# Designing a minibinder for (+)-lariciresinol reductase

A glutamine sits among the leucines of one helix in (+)-lariciresinol reductase from the Heliantheae alliance, offering a hydrogen-bonding partner on a largely greasy surface. This helix and its neighbouring strands and loops are the target of a 75-residue minibinder.

Target sequence: METKSKVLIIGGTGHLGKRLVKASLEQGHETYVLQRPDVGVNIEKVQMLLSFKKHGAHLVNGSFHDHQSLVDAVKQVDVVICAMSGDFHISSHPLLLQLKLVAAIKEAGNVKVKYLYACTDVPIFVDEDDIAAYTIKTIDDPRTLNKTLYIRPPANILSQRQLVEIWEKLIGKVLKKSSLSEKQFLDSLKEKDYIEQAAMTHFYHFFYEGCLANFEIGDDAEEASDLYPDIKYTRVEDYLKQYI

Starting binder: MKLIQFNIYFFLELDDDDPYRVDSRLKFSDDDDTAYLEIYLYLKNGDHRKLYAYLNDDDTADIYDEDGDFIRKIS

This is the structural model for those sequences.
């Protein structure tokens, strides 16, 4: 008989974190969500925590300003997921929070820290529900122990030309594909209809700020869609259909 | 115990570089088993830069570059 690991999610009320909580519960893990003191003034986050509890999650009090509280929280679980990226309503630096968490994990008495680092900031489209599904699949998978997991679904690795061609197909119009400066490109969107302008603006950051982010995956890394081919990730074309 | 972490986009505040992507990886020192973060900055010109962050006893951390030069303290 197989017993699924107990999971503590830190940052569970955040954009990605709420999808991780949902995926953890759906995949049958005993799911714990860290309840930090600074969340208590945000009604939306409090309601989200109560919804998690209603759906079977365990709320655990803990603070990055109270080391012992973190130690006590992590002692209750087998796996810790830290989804605190980009949370700016905490006064402490995000890297400092990561280091504090590791210190609490080491003190908790399981002296071997097993580490999975999920890399999701590559400017390749990945639906956050898919990120959560892949991440939860790794919890009990020995192939991911002490690995970096890249979530780079191959069908969503697109050139600027390929992305424009998908959008042209969806809107039924041929766009000018001349080489333009960033300012000229943004200015040209002002002349487009609302649907075309909205779609191009949404992908502007993926086009001009992130298209250069290709890199080799090292020997200590895995790619999520290779490990879990049964997960049918959202394609860019299907995502873009919601803007038609 | 298994720790799962995601990348952080904090390093847009390190004004010397203009990274589009930041990775961090947990490492342990061979000498004394001290935990630290290996920070990998991907720059828009196609280059990359590596930094290291170490926790202090006073609820701060120090950041060093690959040459061992101090960059800054964070809190």
């Amino acid at each position: 008989m197989e017993t699924k690991s107990k999971v503590l999610i830190i940052g569970g009320t955040g954009h990605l974190g709420k999808r991780l909580v949902k995926a953890s519960l759906e995949q049958g893990h005993e799911t714990y969500v860290l309840q930090r003191p600074d969340v208590g003034v945000n009604i939306e986050k409090v309601q989200m925590l109560l919804s998690f509890k209603k759906h079977g999650a365990h709320l655990v009090n803990g603070s990055f300003h109270d080391h012992q509280s973190l130690v006590d929280a992590v002692k209750q679980v087998d796996v810790v997921i830290c989804a605190m990226s980009g949370d700016f309503h905490i006064s402490s630096h995000p890297l400092l929070l990561q280091l504090k968490l590791v210190a609490a994990i080491k003190e908790a008495g399981n002296v071997k820290v097993k580490y999975l680092y999920a890399c999701t900031d590559v400017p390749i489209f990945v639906d956050e529900d898919d990120i959560a599904a892949y991440t939860i699949k790794t919890i009990d998978d020995p192939r991911t122990l002490n690995k970096t997991l890249y979530i780079r679904p191959p069908a969503n690795i697109l050139s600027q030309r390929q992305l424009v061609e998908i959008w042209e197909k969806l809107i039924g119009k041929v766009l000018k594909k001349s080489s333009l400066s960033e300012k000229q490109f943004l200015d040209s969107l002002k002349e487009k209809d609302y649907i075309e302008q909205a779609a191009m603006t949404h992908f502007y950051h993926f086009f001009y700020e992130g298209c250069l982010a290709n890199f080799e995956i090292g020997d200590d890394a895995e790619e999520a869609s290779d490990l879990y081919p049964d997960i049918k990730y959202t394609r860019v074309e299907d995502y873009l259909k919601q803007y038609i | 115990m298994k720790l799962i972490q995601f990348n952080i986009y904090f390093f847009l505040e390190l004004d010397d570089d203009d990274p589009y992507r930041v990775d961090s990886r947990l490492k342990f020192s061979d000498d004394d088993d001290t935990a630290y973060l290996e920070i990998y900055l991907y720059l828009k010109n196609g280059d990359h830069r590596k930094l290291y962050a170490y926790l202090n006893d006073d609820d701060t951390a120090d950041i060093y570059d690959e040459d061992g030069d101090f960059i800054r303290k964070i809190s």

All structures and outcomes here are model predictions, untested by experiment.

At the start, the binder's first strand pairs with the target backbone from Asp78 to Cys82, while later strands cover the helix carrying that glutamine, Gln98. Each variant mutates the binder and is compared with the parent sequence, the best design up to that point.

## 1. F11L

What happens when F11L trades a ring for a smaller, branched side chain in the second strand? The mutation is predicted to improve binding and is carried forward. Phe11 has no stable target contact, whereas Leu11 grazes target His93. Binder Asn7 also gains a backbone hydrogen bond with target Ala118, so the benefit may be indirect.

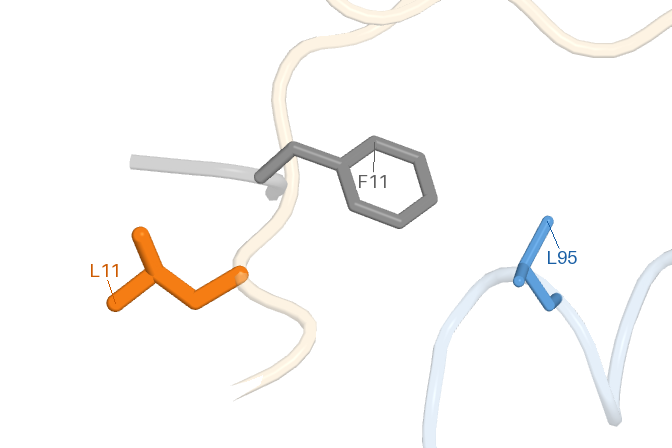
F11L near target Leu95, with the old side chain in gray, the new one in orange and target residues in blue. In every panel, a dashed line is a polar contact in that particular model; the text follows the consensus of the predictions, so the two can differ.

## 2. D59V + I74R

How does the binder respond to D59V + I74R, in its sixth and seventh strands? The pair is predicted to impair binding severely, leaving no reliable bound arrangement. In the parent sequence, Asp59 forms a salt bridge with target Lys100, and Ile74 rests against target His93 and Leu95. Valine cannot form that bridge, and arginine brings charge to a packing position. Either could be responsible.

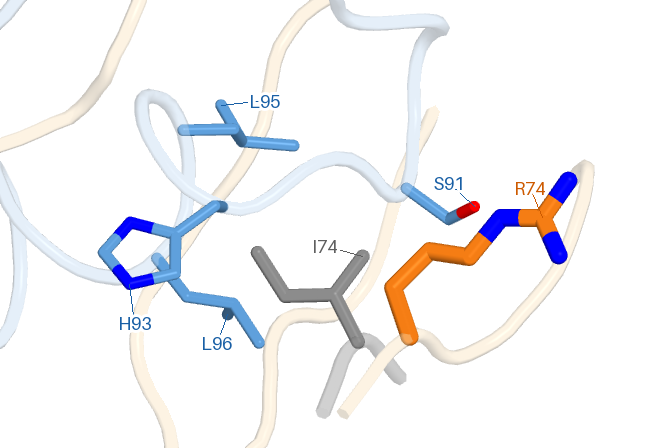
I74R beside target Ser91, His93, Leu95 and Leu96.

## 3. Q5M + F6I + I8F + R21P

What comes of changing the first strand, the following loop and the third strand with Q5M + F6I + I8F + R21P? Together they are predicted to improve binding, and all four enter the parent sequence.

Met5 keeps the glutamine's backbone bonds and adds packing against target Cys82, Gln98 and Tyr117, as suits a flexible, nonpolar side chain. Ile6 retains target Leu16 and Leu20, gives up Ala118 and Thr135, and gains Ile81 plus backbone bonds to Cys82 and Ser85. Position 8 moves from target Pro94 to Leu16 and Ser85. Pro21 gives up the arginine's salt bridge with target Asp121 and its contact with Phe215. A better-seated first strand may outweigh those losses, but no mutation can be credited individually.

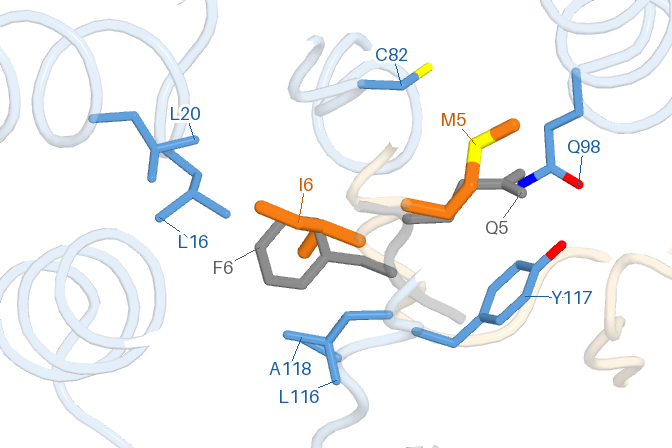
F6I and Q5M among target Leu16, Leu20, Cys82, Gln98 and Tyr117.

## 4. Y9F + V22H

What does Y9F + V22H do by removing a loop hydroxyl and adding a polar ring to the third strand? It is predicted to impair binding. Phe9 lies more firmly against target Asp121, while His22, like the valine, only brushes target Leu95. Binder Phe10 loses target Pro94 and Leu95, a possible cause of the decline.

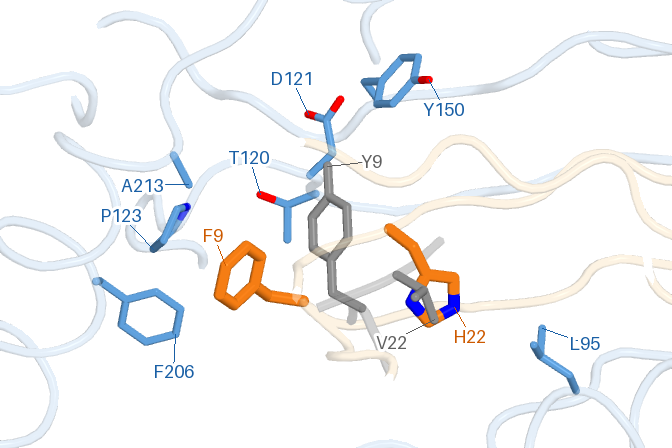
Y9F and V22H with target Leu95, Thr120, Asp121 and Ala213.

## 5. K50L + A61M

Does it matter if K50L + A61M makes the fifth and sixth strands greasier? Yes, this variant is predicted to impair binding. Position 50 has no lasting target contact in either form. Met61 reaches target Leu95, Leu96 and Leu99 more fully than alanine, but binder Phe10 and Ser24 both lose target Gln98. The added bulk may displace useful contacts.

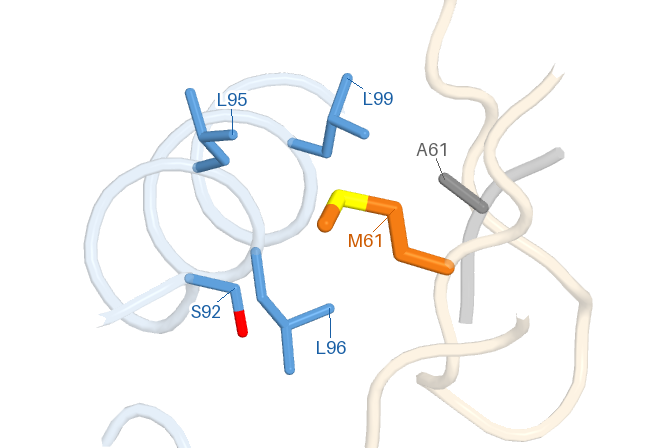
A61M beside target Ser92, Leu95, Leu96 and Leu99.

## 6. A35L

What if A35L enlarges a side chain in the fourth strand? Leucine here is predicted to impair binding. It presses against target Leu99, Val102 and Ala103, on a helix that alanine only skims, while binder Phe10 loses target Leu95. A small residue may let the rest of the sheet sit more comfortably.

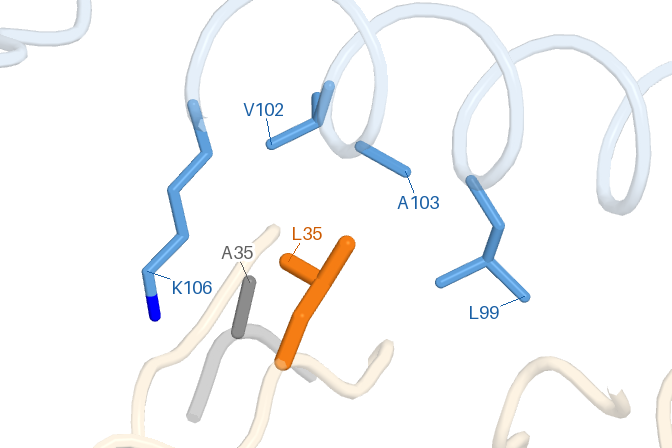
A35L with target Leu99, Val102, Ala103 and Lys106.

## 7. S24M + Y54F

How does S24M + Y54F fare, removing hydroxyls from the third and fifth strands? The combination is predicted to impair binding. Ser24's hydrogen bond to target Gln98 gives way to methionine packing against target Leu95 and Tyr117, while position 54 stays in slight contact with target Leu99. The lost bond is a plausible cause, though the mutations are not tested separately.

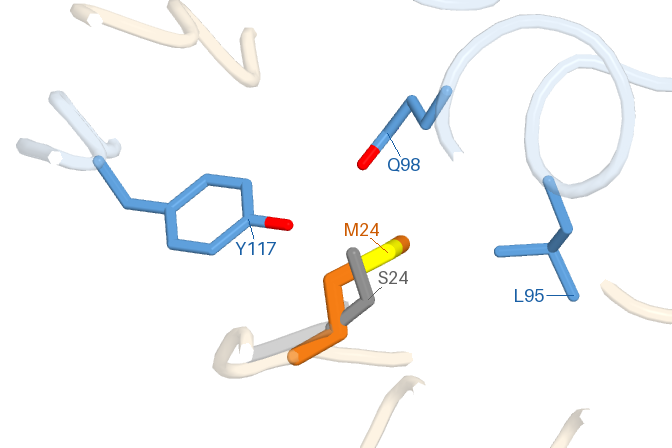
S24M among target Leu95, Gln98 and Tyr117.

## 8. L43A + A53K

What follows from L43A + A53K in the fourth and fifth strands? These mutations are predicted to impair binding greatly, and the binder can no longer be placed with confidence. Leu43 has no regular target partner and Ala53 merely grazes target Leu99, so the contacts explain little. The binder's own fold may suffer.

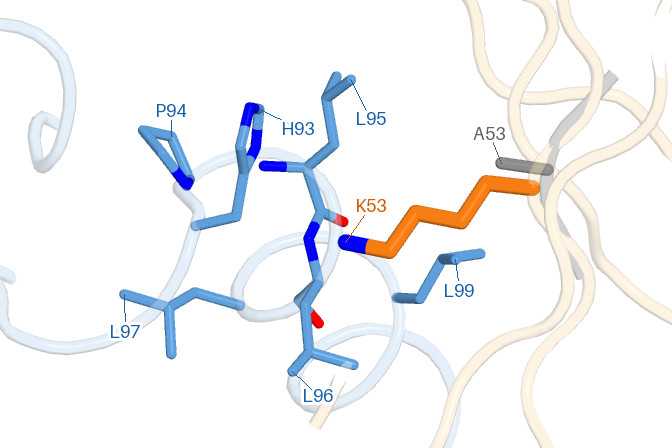
A53K, overlaid on the parent's pose, near target Leu95, Leu96 and Leu99.

## 9. K2E + Y9F + F28M + S75T

Where do the scattered mutations K2E + Y9F + F28M + S75T lead? As a group, they are predicted to impair binding. Glu2 gains a salt bridge with target Lys114 but loses the lysine's packing against target Val79 and Leu145. Phe9 picks up target Leu212, Met28 loses target Val102, and Thr75 lacks the serine's backbone bond to target His93. The losses apparently outweigh the gains.

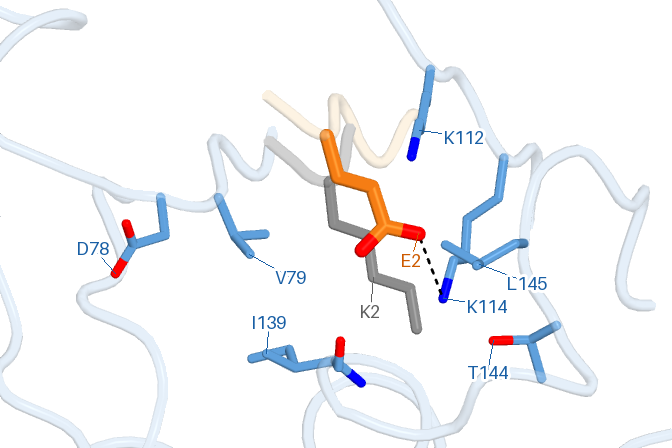
K2E with target Asp78, Val79, Lys114 and Leu145.

## 10. P21T

What is the effect of P21T in the third strand? It is predicted to impair binding sharply. Neither residue does much directly: proline brushes target His205, and threonine target Leu212. Elsewhere, however, binder Asn7 and Phe10 lose target Gln98. Proline's restricted backbone may help position other parts of the interface.

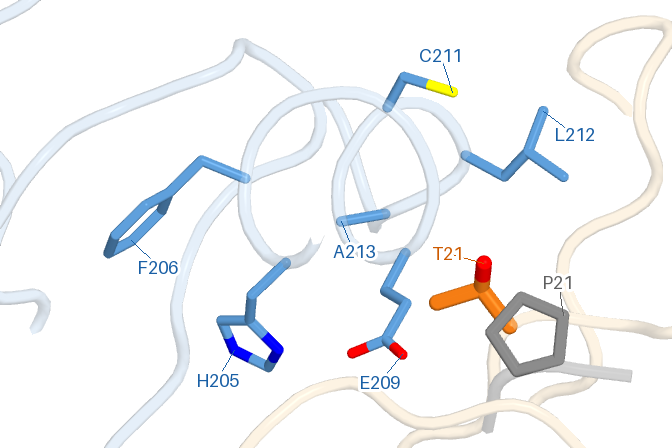
P21T near target His205, Phe206, Glu209 and Leu212.

## 11. Y42F

Does removing a fourth-strand hydroxyl with Y42F make a difference? Predicted binding is essentially unchanged, and the parent sequence stays as it is. Phe42 settles against target Leu212 and Phe215, where tyrosine only grazes the latter. Binder Phe10 loses target Gln98, perhaps cancelling the gain.

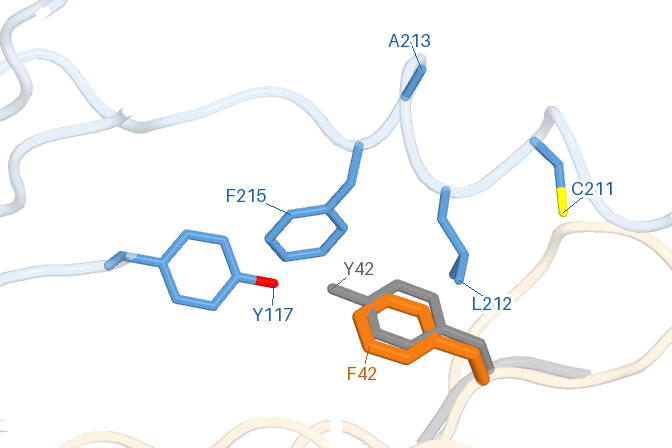
Y42F beside target Tyr117, Leu212 and Phe215.

## 12. I4S

And if I4S puts a small polar residue in the first strand? This is predicted to impair binding heavily. Ile4 nestles among target Val79, Ile81 and Leu116 while its backbone pairs with target Val80 and Cys82. With serine the binder shifts, and position 4 bonds to the backbone of target Thr144 and Asn146 instead. Hydrophobic packing probably holds the strand pairing in place.

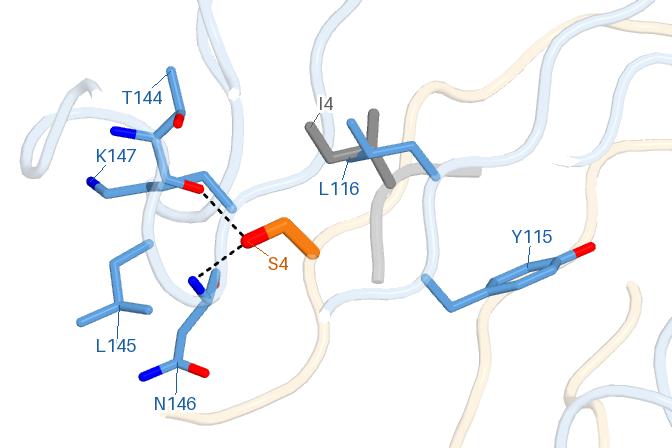
I4S, with the old binder overlaid on the variant's pose, near target Leu116, Thr144 and Asn146.

## 13. L26D

How does the third strand take the negative charge of L26D? Aspartate is predicted to impair binding by a wide margin. Leu26 lies against target Val102 and Tyr117, with a backbone hydrogen bond to the latter. Asp26 makes only glancing contacts, and the binder moves. The likely problem is the cost of stripping water from a charge at a nonpolar patch.

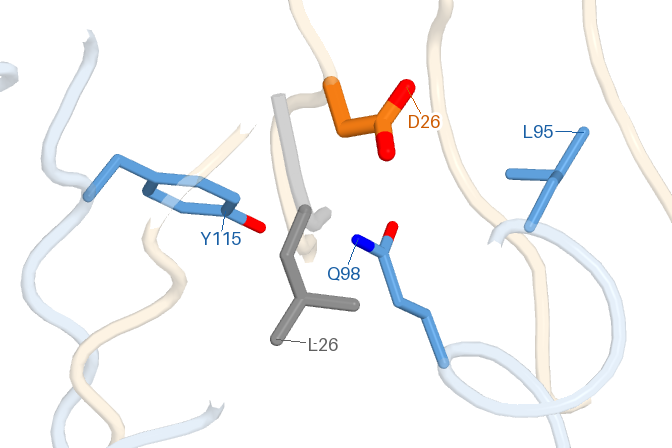
L26D, with the old binder overlaid on the variant's pose, near target Leu95, Gln98 and Tyr115.

## 14. F10K

What about F10K, which exchanges a second-strand ring for a flexible, charged chain? The exchange is predicted to impair binding drastically, and no dependable pose emerges. Phe10 fits against target Ser85, Pro94, Leu95 and Gln98. Lysine presumably cannot replace that broad, nonpolar surface.

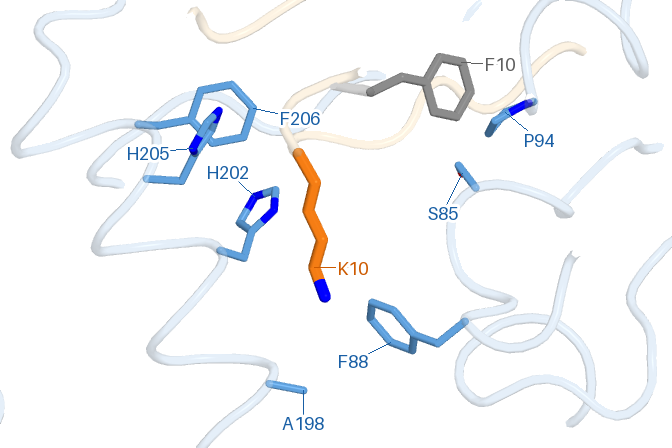
F10K, overlaid on the parent's pose, near target Ser85, Phe88 and Pro94.

## 15. L3R

What does L3R do in the first strand? It is predicted to impair binding strongly. Leu3 sits against target Val80 and Ile105 and pairs with the backbone of target Lys114 and Leu116. Arg3 instead meets target Asp78 and Val79, the former partners of binder Lys2. This suggests that the strand slips to avoid burying a charge.

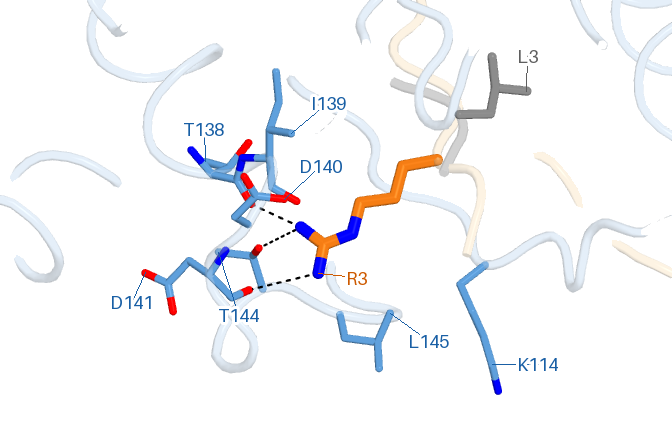
L3R with target Lys114, Ile139, Asp140 and Asp141.

## 16. M1Y

How much does M1Y matter, at the very beginning of the chain? A great deal: it is predicted to impair binding severely. Met1 lies against target Val74, Ile105 and Asn110 and forms a backbone bond with target Lys114. Tyr1 rests against target Val113 instead. A rigid ring may not fit where methionine can bend into place.

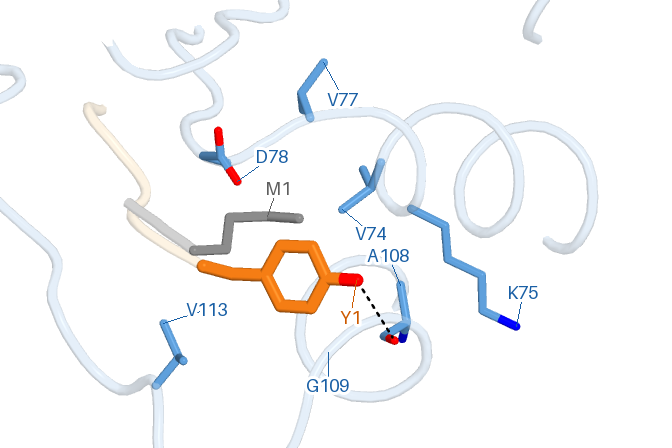
M1Y near target Val74, Val77 and Val113.

## 17. Y42F + H48Y

What happens when the fourth-strand mutation returns with a fifth-strand partner, as Y42F + H48Y? The pair is predicted to improve binding and joins the parent sequence. Position 48 moves from target Glu216 to Phe215, which Phe42 also engages, forming an aromatic cluster. Binder Tyr40 gains target Ile217. Since Y42F alone is neutral, the benefit probably depends on Tyr48, either by itself or together with Phe42.

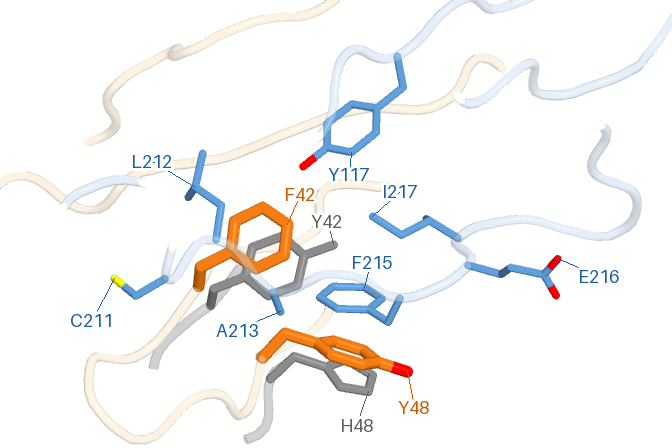
Y42F and H48Y around target Phe215, Glu216 and Ile217.

## 18. P19V

What comes of replacing another third-strand proline through P19V? Predicted binding stays about level, so the mutation is not kept. Neither residue makes a persistent target contact. Binder Phe8 gains packing from target Ala83 to Ser85 while binder Asn7 loses target Gln98, changes that may offset each other.

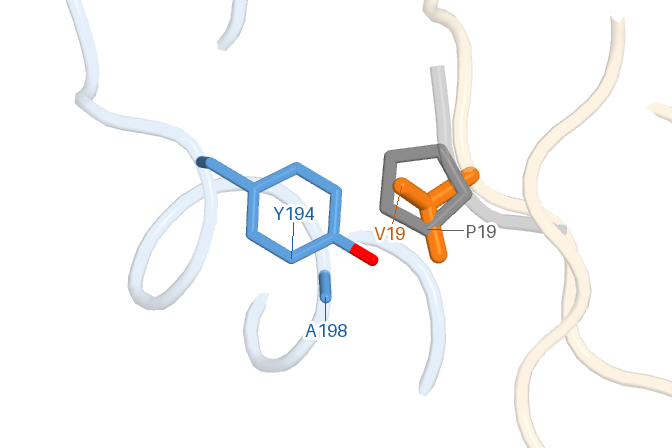
P19V, with the old binder overlaid on the variant's pose, near target Tyr194 and Ala198.

## The resulting design and what the target favors

The best design is variant 17, which carries Q5M + F6I + I8F + F11L + R21P + Y42F + H48Y. It is predicted to bind far better than the starting binder, with a confidently modelled interface.

Final sequence: MKLIMINFYFLLELDDDDPYPVDSRLKFSDDDDTAYLEIYLFLKNGDYRKLYAYLNDDDTADIYDEDGDFIRKIS

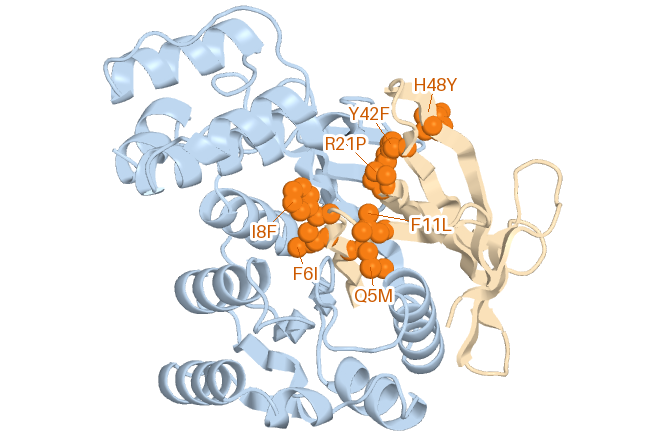
The whole final complex, with the target in pale blue, the binder in pale orange and side chains that differ from the start as orange spheres.

The predictions favor a first strand that pairs with the target backbone along Asp78 to Cys82 and Lys112 to Leu116, secured by the binder's nonpolar Met1, Leu3 and Ile4. Met5 and Ile6 extend that surface, although their support comes only from a combined variant.

Along the target helix, they favor an aromatic ring at binder position 10 and a hydrophobic side chain at 26, with binder Asn7 and Ser24 supplying hydrogen bonds to target Gln98. Binder Asp59 stays paired with target Lys100, and rings at binder positions 42 and 48 suit target Phe215. Proline is strongly preferred to threonine at binder position 21, despite making little contact.

The predictions argue against charge at binder positions 3, 10 and 26, a small polar residue at 4, a bulky ring at 1 and extra size at 35. They give little support for adding hydrophobic bulk where it disturbs the existing contacts with target Leu95 and Gln98.